Engineer: The target is Donghicola 2-amino-4-hydroxy-6-hydroxymethyldihydropteridine pyrophosphokinase, possibly just one domain: MKKYNQVIFSIGGNQEQEVSKNIELQLKVANLFSRSHVFPTAVSKFYLTPAFPAGIGADFVNCAISAMTPLDPSDVLQLCHQIEAEFGRKRIVRWGERVIDIDLISFNDRVLPDMVAYCNWRDLSLEEQRVKAPEHLILPHPRVQDRAFVLVPLLDIAPEWVHPVLKRSARELLNDLPPEEVDSVRAIEGSRVVNYPEPV

The starting nanobody is: QVQLVESGGGLVQAGGSLRLSCVVSGSSFRYSDMGWYRQAPGKQRELVAAIVSVGITDYVDSVKGRFTISKDNAKKTVYLQMNSLKPEDTADYFCNLEQSGLWGVEVWGQGTQVTVSS

The predicted pose of the binder on its target:
């Protein structure tokens, strides 16, 4: 019998001119996942979120993807980076066109590499976060509870998800964020959740 | 914290070669994308070459076939081998480290000057 792991991804892209193109690229991520043994179960609605800092660059397009996979966490992360590289391959030649970022949010209820290391990365100050990069895969992603543009799409596809360290639901985490930040994450008109059958 | 230190710049005759090095300290190379940028006087900084965490490389058209970006994970060092240098390659060269998405890390080195005389 095949053993499947449950994974959640956050997808984002900064697009100045073509929101619809960014949506197409993010849906292609789901297709590339399925070809590489990461089987999507749902894709959230697509959201527009403001660039940070305000007035610098274009808005972002964000979604969340839930999936099931027989792969290990490191293999999943490597796949994410390979897909990002494929979409970013023309970045140098085509200045200003934003590529897709794929962040691994959770892998089952795993805390990686261990609780102490996870907490150290979670508890970094904002200033430290800008200049420190991890040496190992850190899961769940230690920024998830701080980002409305992650939590809002996440609720579309995994409303029952509970943070394995904080022991709080995605809804509870979202309620802790400033209302202005949450309200700035706006669903794109006509966007709908897409559901997929689970793999057998 | 992540620090980047460039070296290897200098004065070279047209047609010559230089190898730039960027040593990364204070963090992992493994999950980071690295790039070399350059800035000529009065011009905007431009990406010259990139090597992403999975090892895929890319170059701006003006340096393809002449420049090679590479990395040594054990030494946490990114190199830019610059061959067949032209006066137009004269600039300050900067190393950049990024982890995109939710990490949002972006770090720059102080730069190293490359001057190509005719």

How does it sit?

Analyst: Numbering runs sequentially along each chain. CDR3 residues L102 and W103 nestle around target H141, while S100 hydrogen-bonds to target D101. CDR1 lies against the target's loop around E135, and CDR2 meets its helix at H81. Structures and binding outcomes here are all predictions, untested by experiment.

Engineer: What does S100R+V105D do in CDR3?

Analyst: It is predicted to diminish binding sharply. S100 had its hydrogen bond, and V105 rested on target R130, V131 and A133. The candidate has no reliable placement, so neither mutation can be singled out. The start remains the reference.

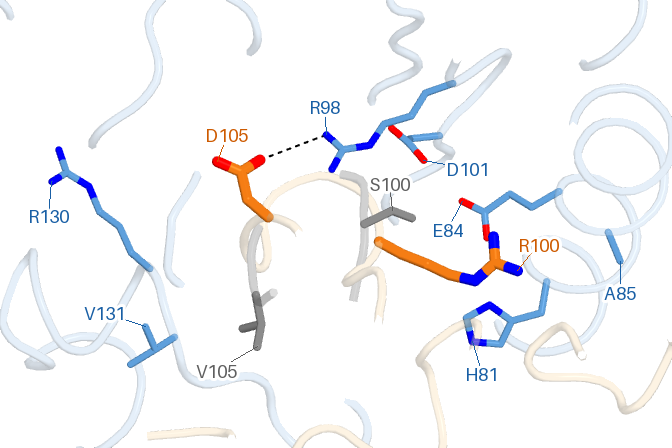
S100R+V105D near target D101, R130 and V131, with old side chains gray, new ones orange and target residues blue. Dashes in these pictures mark polar contacts in a single prediction; the text goes by what most predictions agree on, which may be fewer bonds.

Engineer: And A50D+V52T in CDR2, with W103Y in CDR3?

Analyst: The modelled interface improves, making this the reference. D50 grazes target R91 instead of I92, while T52 and binder I56 settle against target A85. The smaller Y103 keeps target P134, H141 and P142 and adds A133, but loses W121, I138, R143 and the hydrogen bond to H141. The CDR2 changes may compensate.

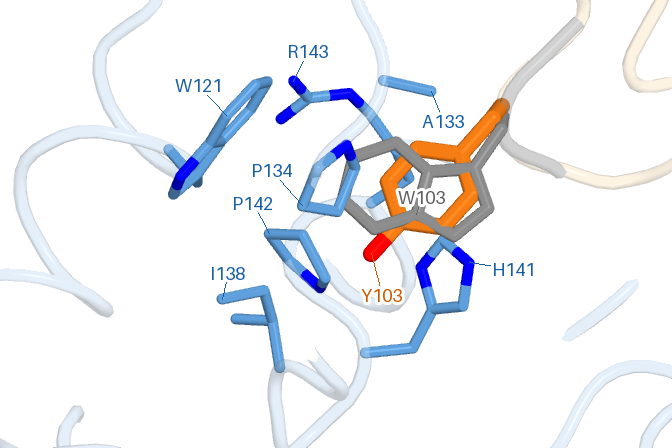
W103Y among target W121, P134, H141 and P142.

Engineer: How about F29R+R30N in CDR1, plus G101K in CDR3?

Analyst: That is a large predicted loss. The backbones of F29 and R30 hydrogen-bonded to target E135, and G101 skimmed target D101 and D103. No dependable pose remains; lysine may not fit where glycine did.

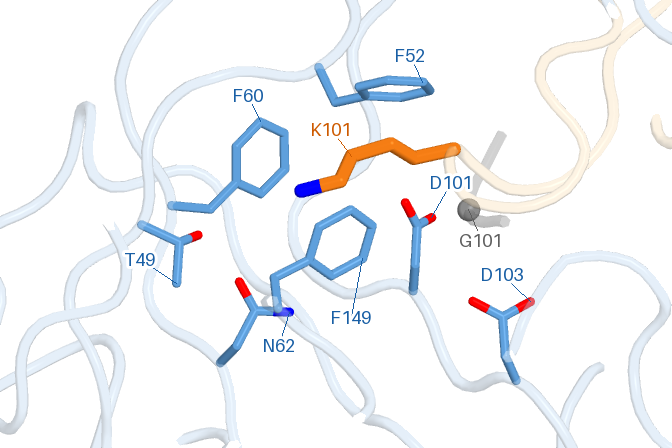
G101K near target D101, D103 and F149.

Engineer: What about D33E in CDR1 with D50S in CDR2?

Analyst: This is expected to hurt. E33 preserves the salt bridges to target R89 and R98, while S50 loses the light touch on target R91. Removing an acid near arginines, or lengthening one already paired, could be responsible.

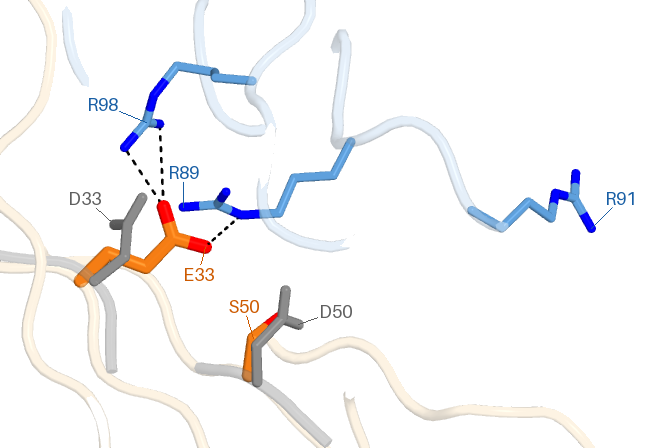
D33E+D50S beside target R89, R91 and R98.

Engineer: Within CDR2, S53T+V54L?

Analyst: The modelled interface deteriorates. T53 turns a glancing contact with target H81 into a hydrogen bond, and L54 extends from H81 to Q82. Binder Q99 gains target A133 and V2 loses target K132, but the contacts don't explain the decline.

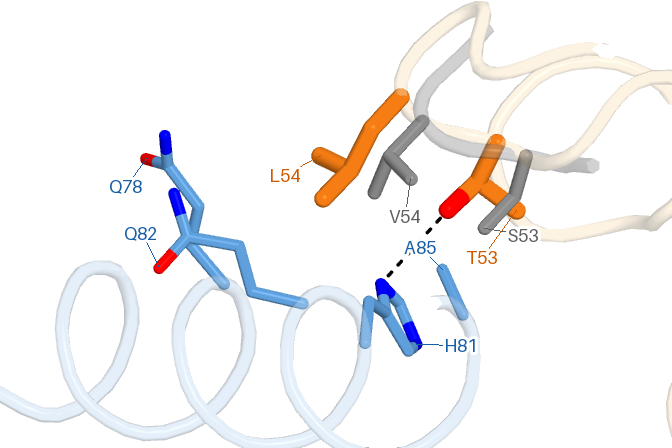
S53T+V54L beside target H81 and Q82.

Engineer: Suppose we take G35L in CDR1 and Y103W in CDR3?

Analyst: The pair is predicted to boost binding and becomes the reference. L35 leans on target R89, where glycine had no lasting contact. W103 recovers target W121, I138 and R143, and hydrogen-bonds to H141 again. Both add nonpolar surface, so either could contribute.

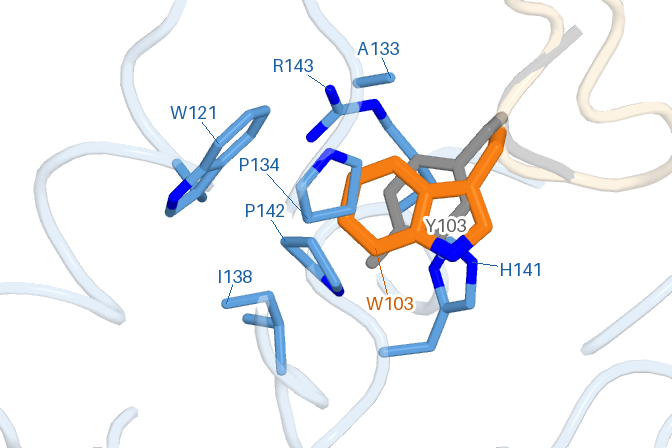
Y103W among target W121, I138, H141 and R143.

Engineer: Then Y31A in CDR1 with Q99L in CDR3?

Analyst: A predicted loss. Y31 covered target L77, E135 and H136, whereas alanine merely brushes H81. L99 sits more snugly on target A133 and P134 than glutamine did, but perhaps cannot make up for the missing ring.

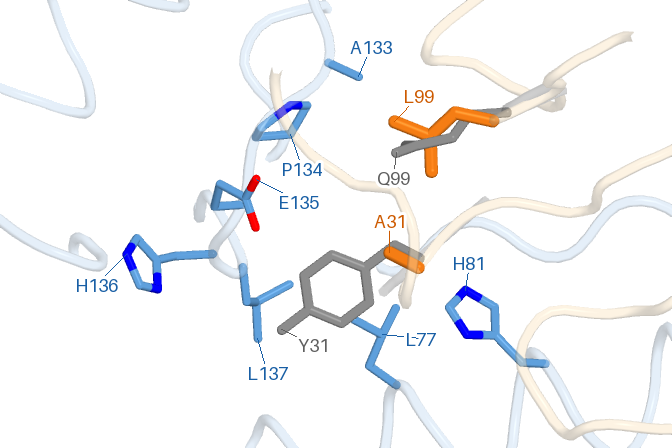
Y31A+Q99L near target L77, A133, P134 and H136.

Engineer: What happens with V105I+V107G in CDR3?

Analyst: The modelled interface deteriorates badly. I105 keeps target K132 and A133 and adds V131, but G107 gives up valine's contact with V131. Binder E106 loses its backbone hydrogen bond to target R130, and L35 leaves target R89. Glycine's flexibility may loosen this stretch.

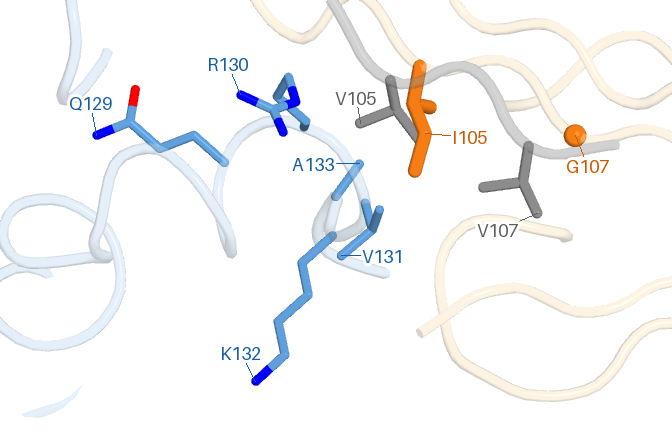
V105I+V107G along target R130, V131, K132 and A133.

Engineer: And R30L in CDR1 with Q99I in CDR3?

Analyst: This is a predicted gain, and we carry it forward. R30 hardly reached target E135; L30 lies against target L77 and H136. I99 firms up the contact with target A133. Binder Y31 trades target E135 and H136 for P134, L137 and a hydrogen bond to the I138 backbone. Nonpolar side chains plausibly suit these partly greasy surfaces.

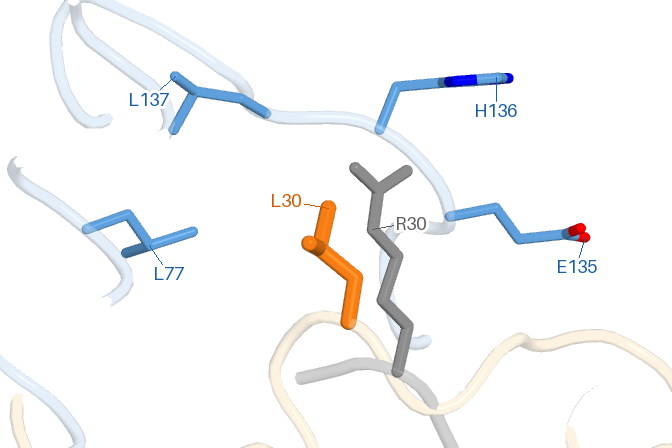
R30L beside target L77, E135 and H136.

Engineer: How does S28K+I56Y+S100D fare, across all three CDRs?

Analyst: It is expected to hurt. K28 adds a backbone hydrogen bond to its contact with target E135, and Y56 extends from target A85 to E86. D100 forms salt bridges with target R89 and R98, but replaces serine's hydrogen bond to target D101 with a nearby like charge. That repulsion, or binder L30 leaving its partners, may outweigh the additions.

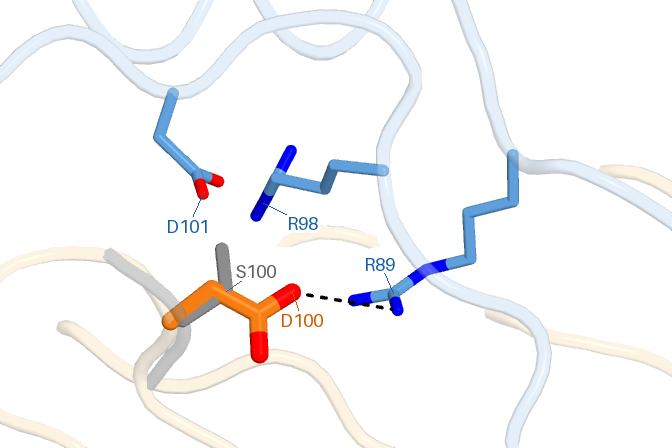
S100D among target R89, R98 and D101.

Engineer: What of S27R in CDR1 with W103D in CDR3?

Analyst: A steep predicted loss. R27 rests on target H136, where serine skimmed A133 to E135. Binder D103 reaches target L126 and R143 and pairs with R147, but abandons tryptophan's pocket around target W121 and H141. A salt bridge seems a poor substitute for that broad ring.

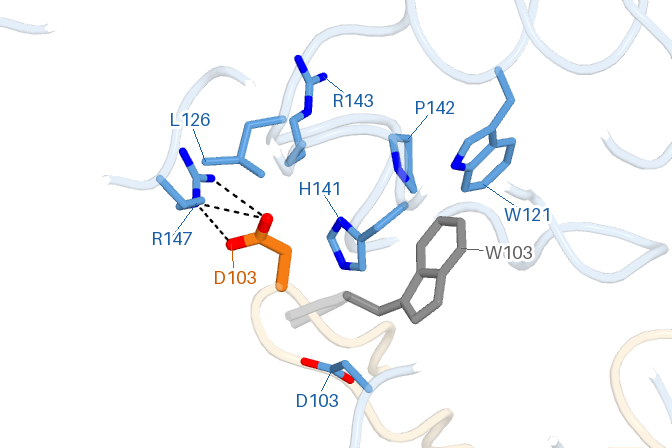
W103D near target W121, H141, R143 and R147.

Engineer: Consider V54T in CDR2 with G101F+L102K in CDR3.

Analyst: That is predicted to diminish binding greatly, leaving no trustworthy pose. V54 lay on the target's H81 helix, G101 skirted target D101 and D103, and L102 sat against target F149 and V150. Crowding at binder position 101 or burying charge at 102 are possible causes.

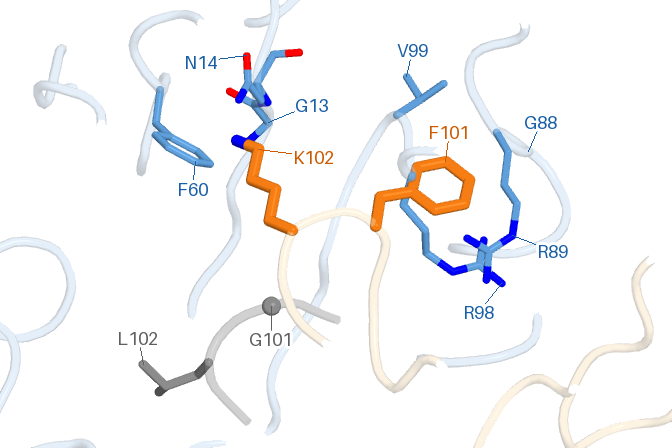
G101F+L102K, laid onto the reference pose, near target F60, R89 and R98.

Engineer: And L102E+V105D, both in CDR3?

Analyst: This is expected to hurt severely, and the placement is again uncertain. Both mutations put acids where nonpolar side chains fitted: L102 against target F149 and V150, and V105 along target R130 to K132. Nearby basic residues apparently do not offset the cost of shedding water.

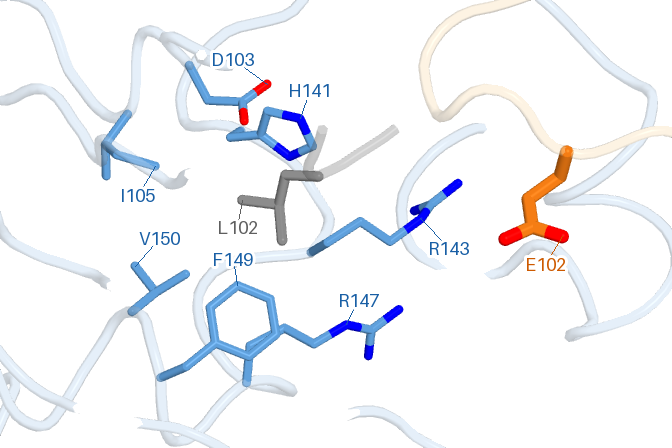
L102E, laid onto the reference pose, near target D103, R147, F149 and V150.

Engineer: In CDR1, what does L30F+Y31K give?

Analyst: The modelled interface deteriorates. F30 loses leucine's hold on target L77 and H136. K31 only grazes target H81, surrendering tyrosine's packing and its hydrogen bond to target I138. New contacts appear around target R91 and W95, suggesting a shifted binder.

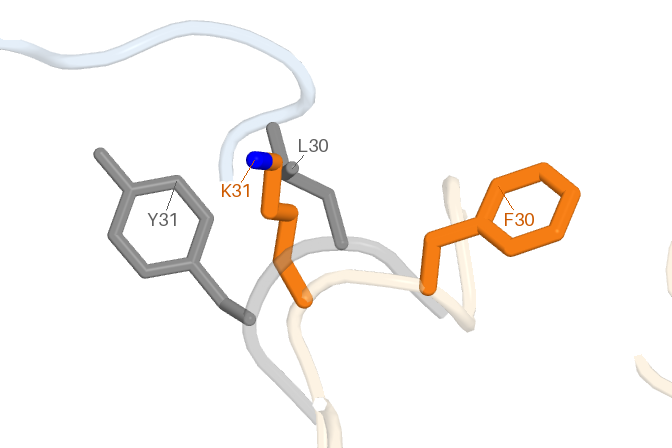
L30F+Y31K, with the old binder laid onto the new pose and no target residue close enough to draw.

Engineer: What about Y31G in CDR1 with G104T in CDR3?

Analyst: It is predicted to diminish binding. T104, like glycine, just brushes target Q129 and R130. G31 loses tyrosine's contacts, barely reaching target H81 and R98, and binder L30 slips off target L77. The missing ring is the likelier cause.

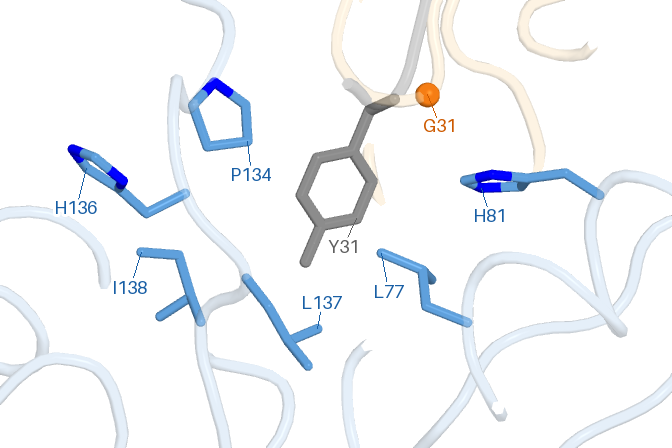
Y31G near target L77, P134, L137 and I138.

Engineer: Which design comes out best overall?

Analyst: The reference carrying R30L+G35L+A50D+V52T+Q99I, with W103 restored. Its modelled interface is confident and far better than the start's: QVQLVESGGGLVQAGGSLRLSCVVSGSSFLYSDMLWYRQAPGKQRELVADITSVGITDYVDSVKGRFTISKDNAKKTVYLQMNSLKPEDTADYFCNLEISGLWGVEVWGQGTQVTVSS

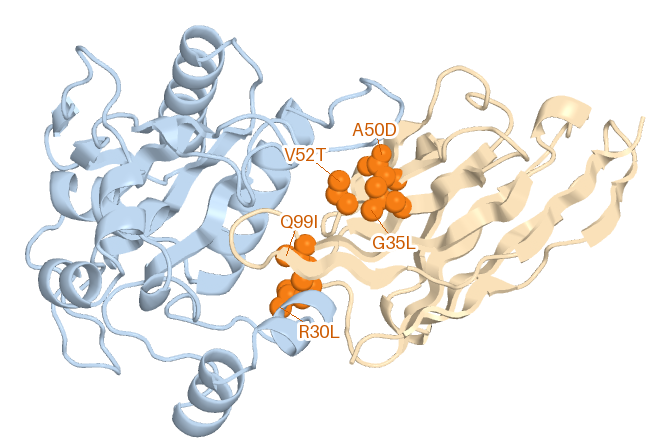
The final complex, target pale blue and binder pale orange, with side chains differing from the start as orange spheres.

Engineer: So what does this target want?

Analyst: Mutations came in groups, so individual roles are inferred. The predictions favor a nonpolar CDR3: leucine at 102 against target F149 and V150, an aromatic at 103 beside target H141, isoleucine at 99, and valines at 105 and 107 near target V131. In CDR1, they favor L30 and Y31 against target L77, and L35 on target R89. Binder acids D33, D50, D58 and E98 complement the patch of target R89, R91 and R98, while neutral S100 suits target D101.

They disfavor charge at binder positions 100, 102, 103 and 105, bulk at 101, and stripping away Y31 or V107. Extra hydrogen bonds or salt bridges alone do not guarantee a predicted gain.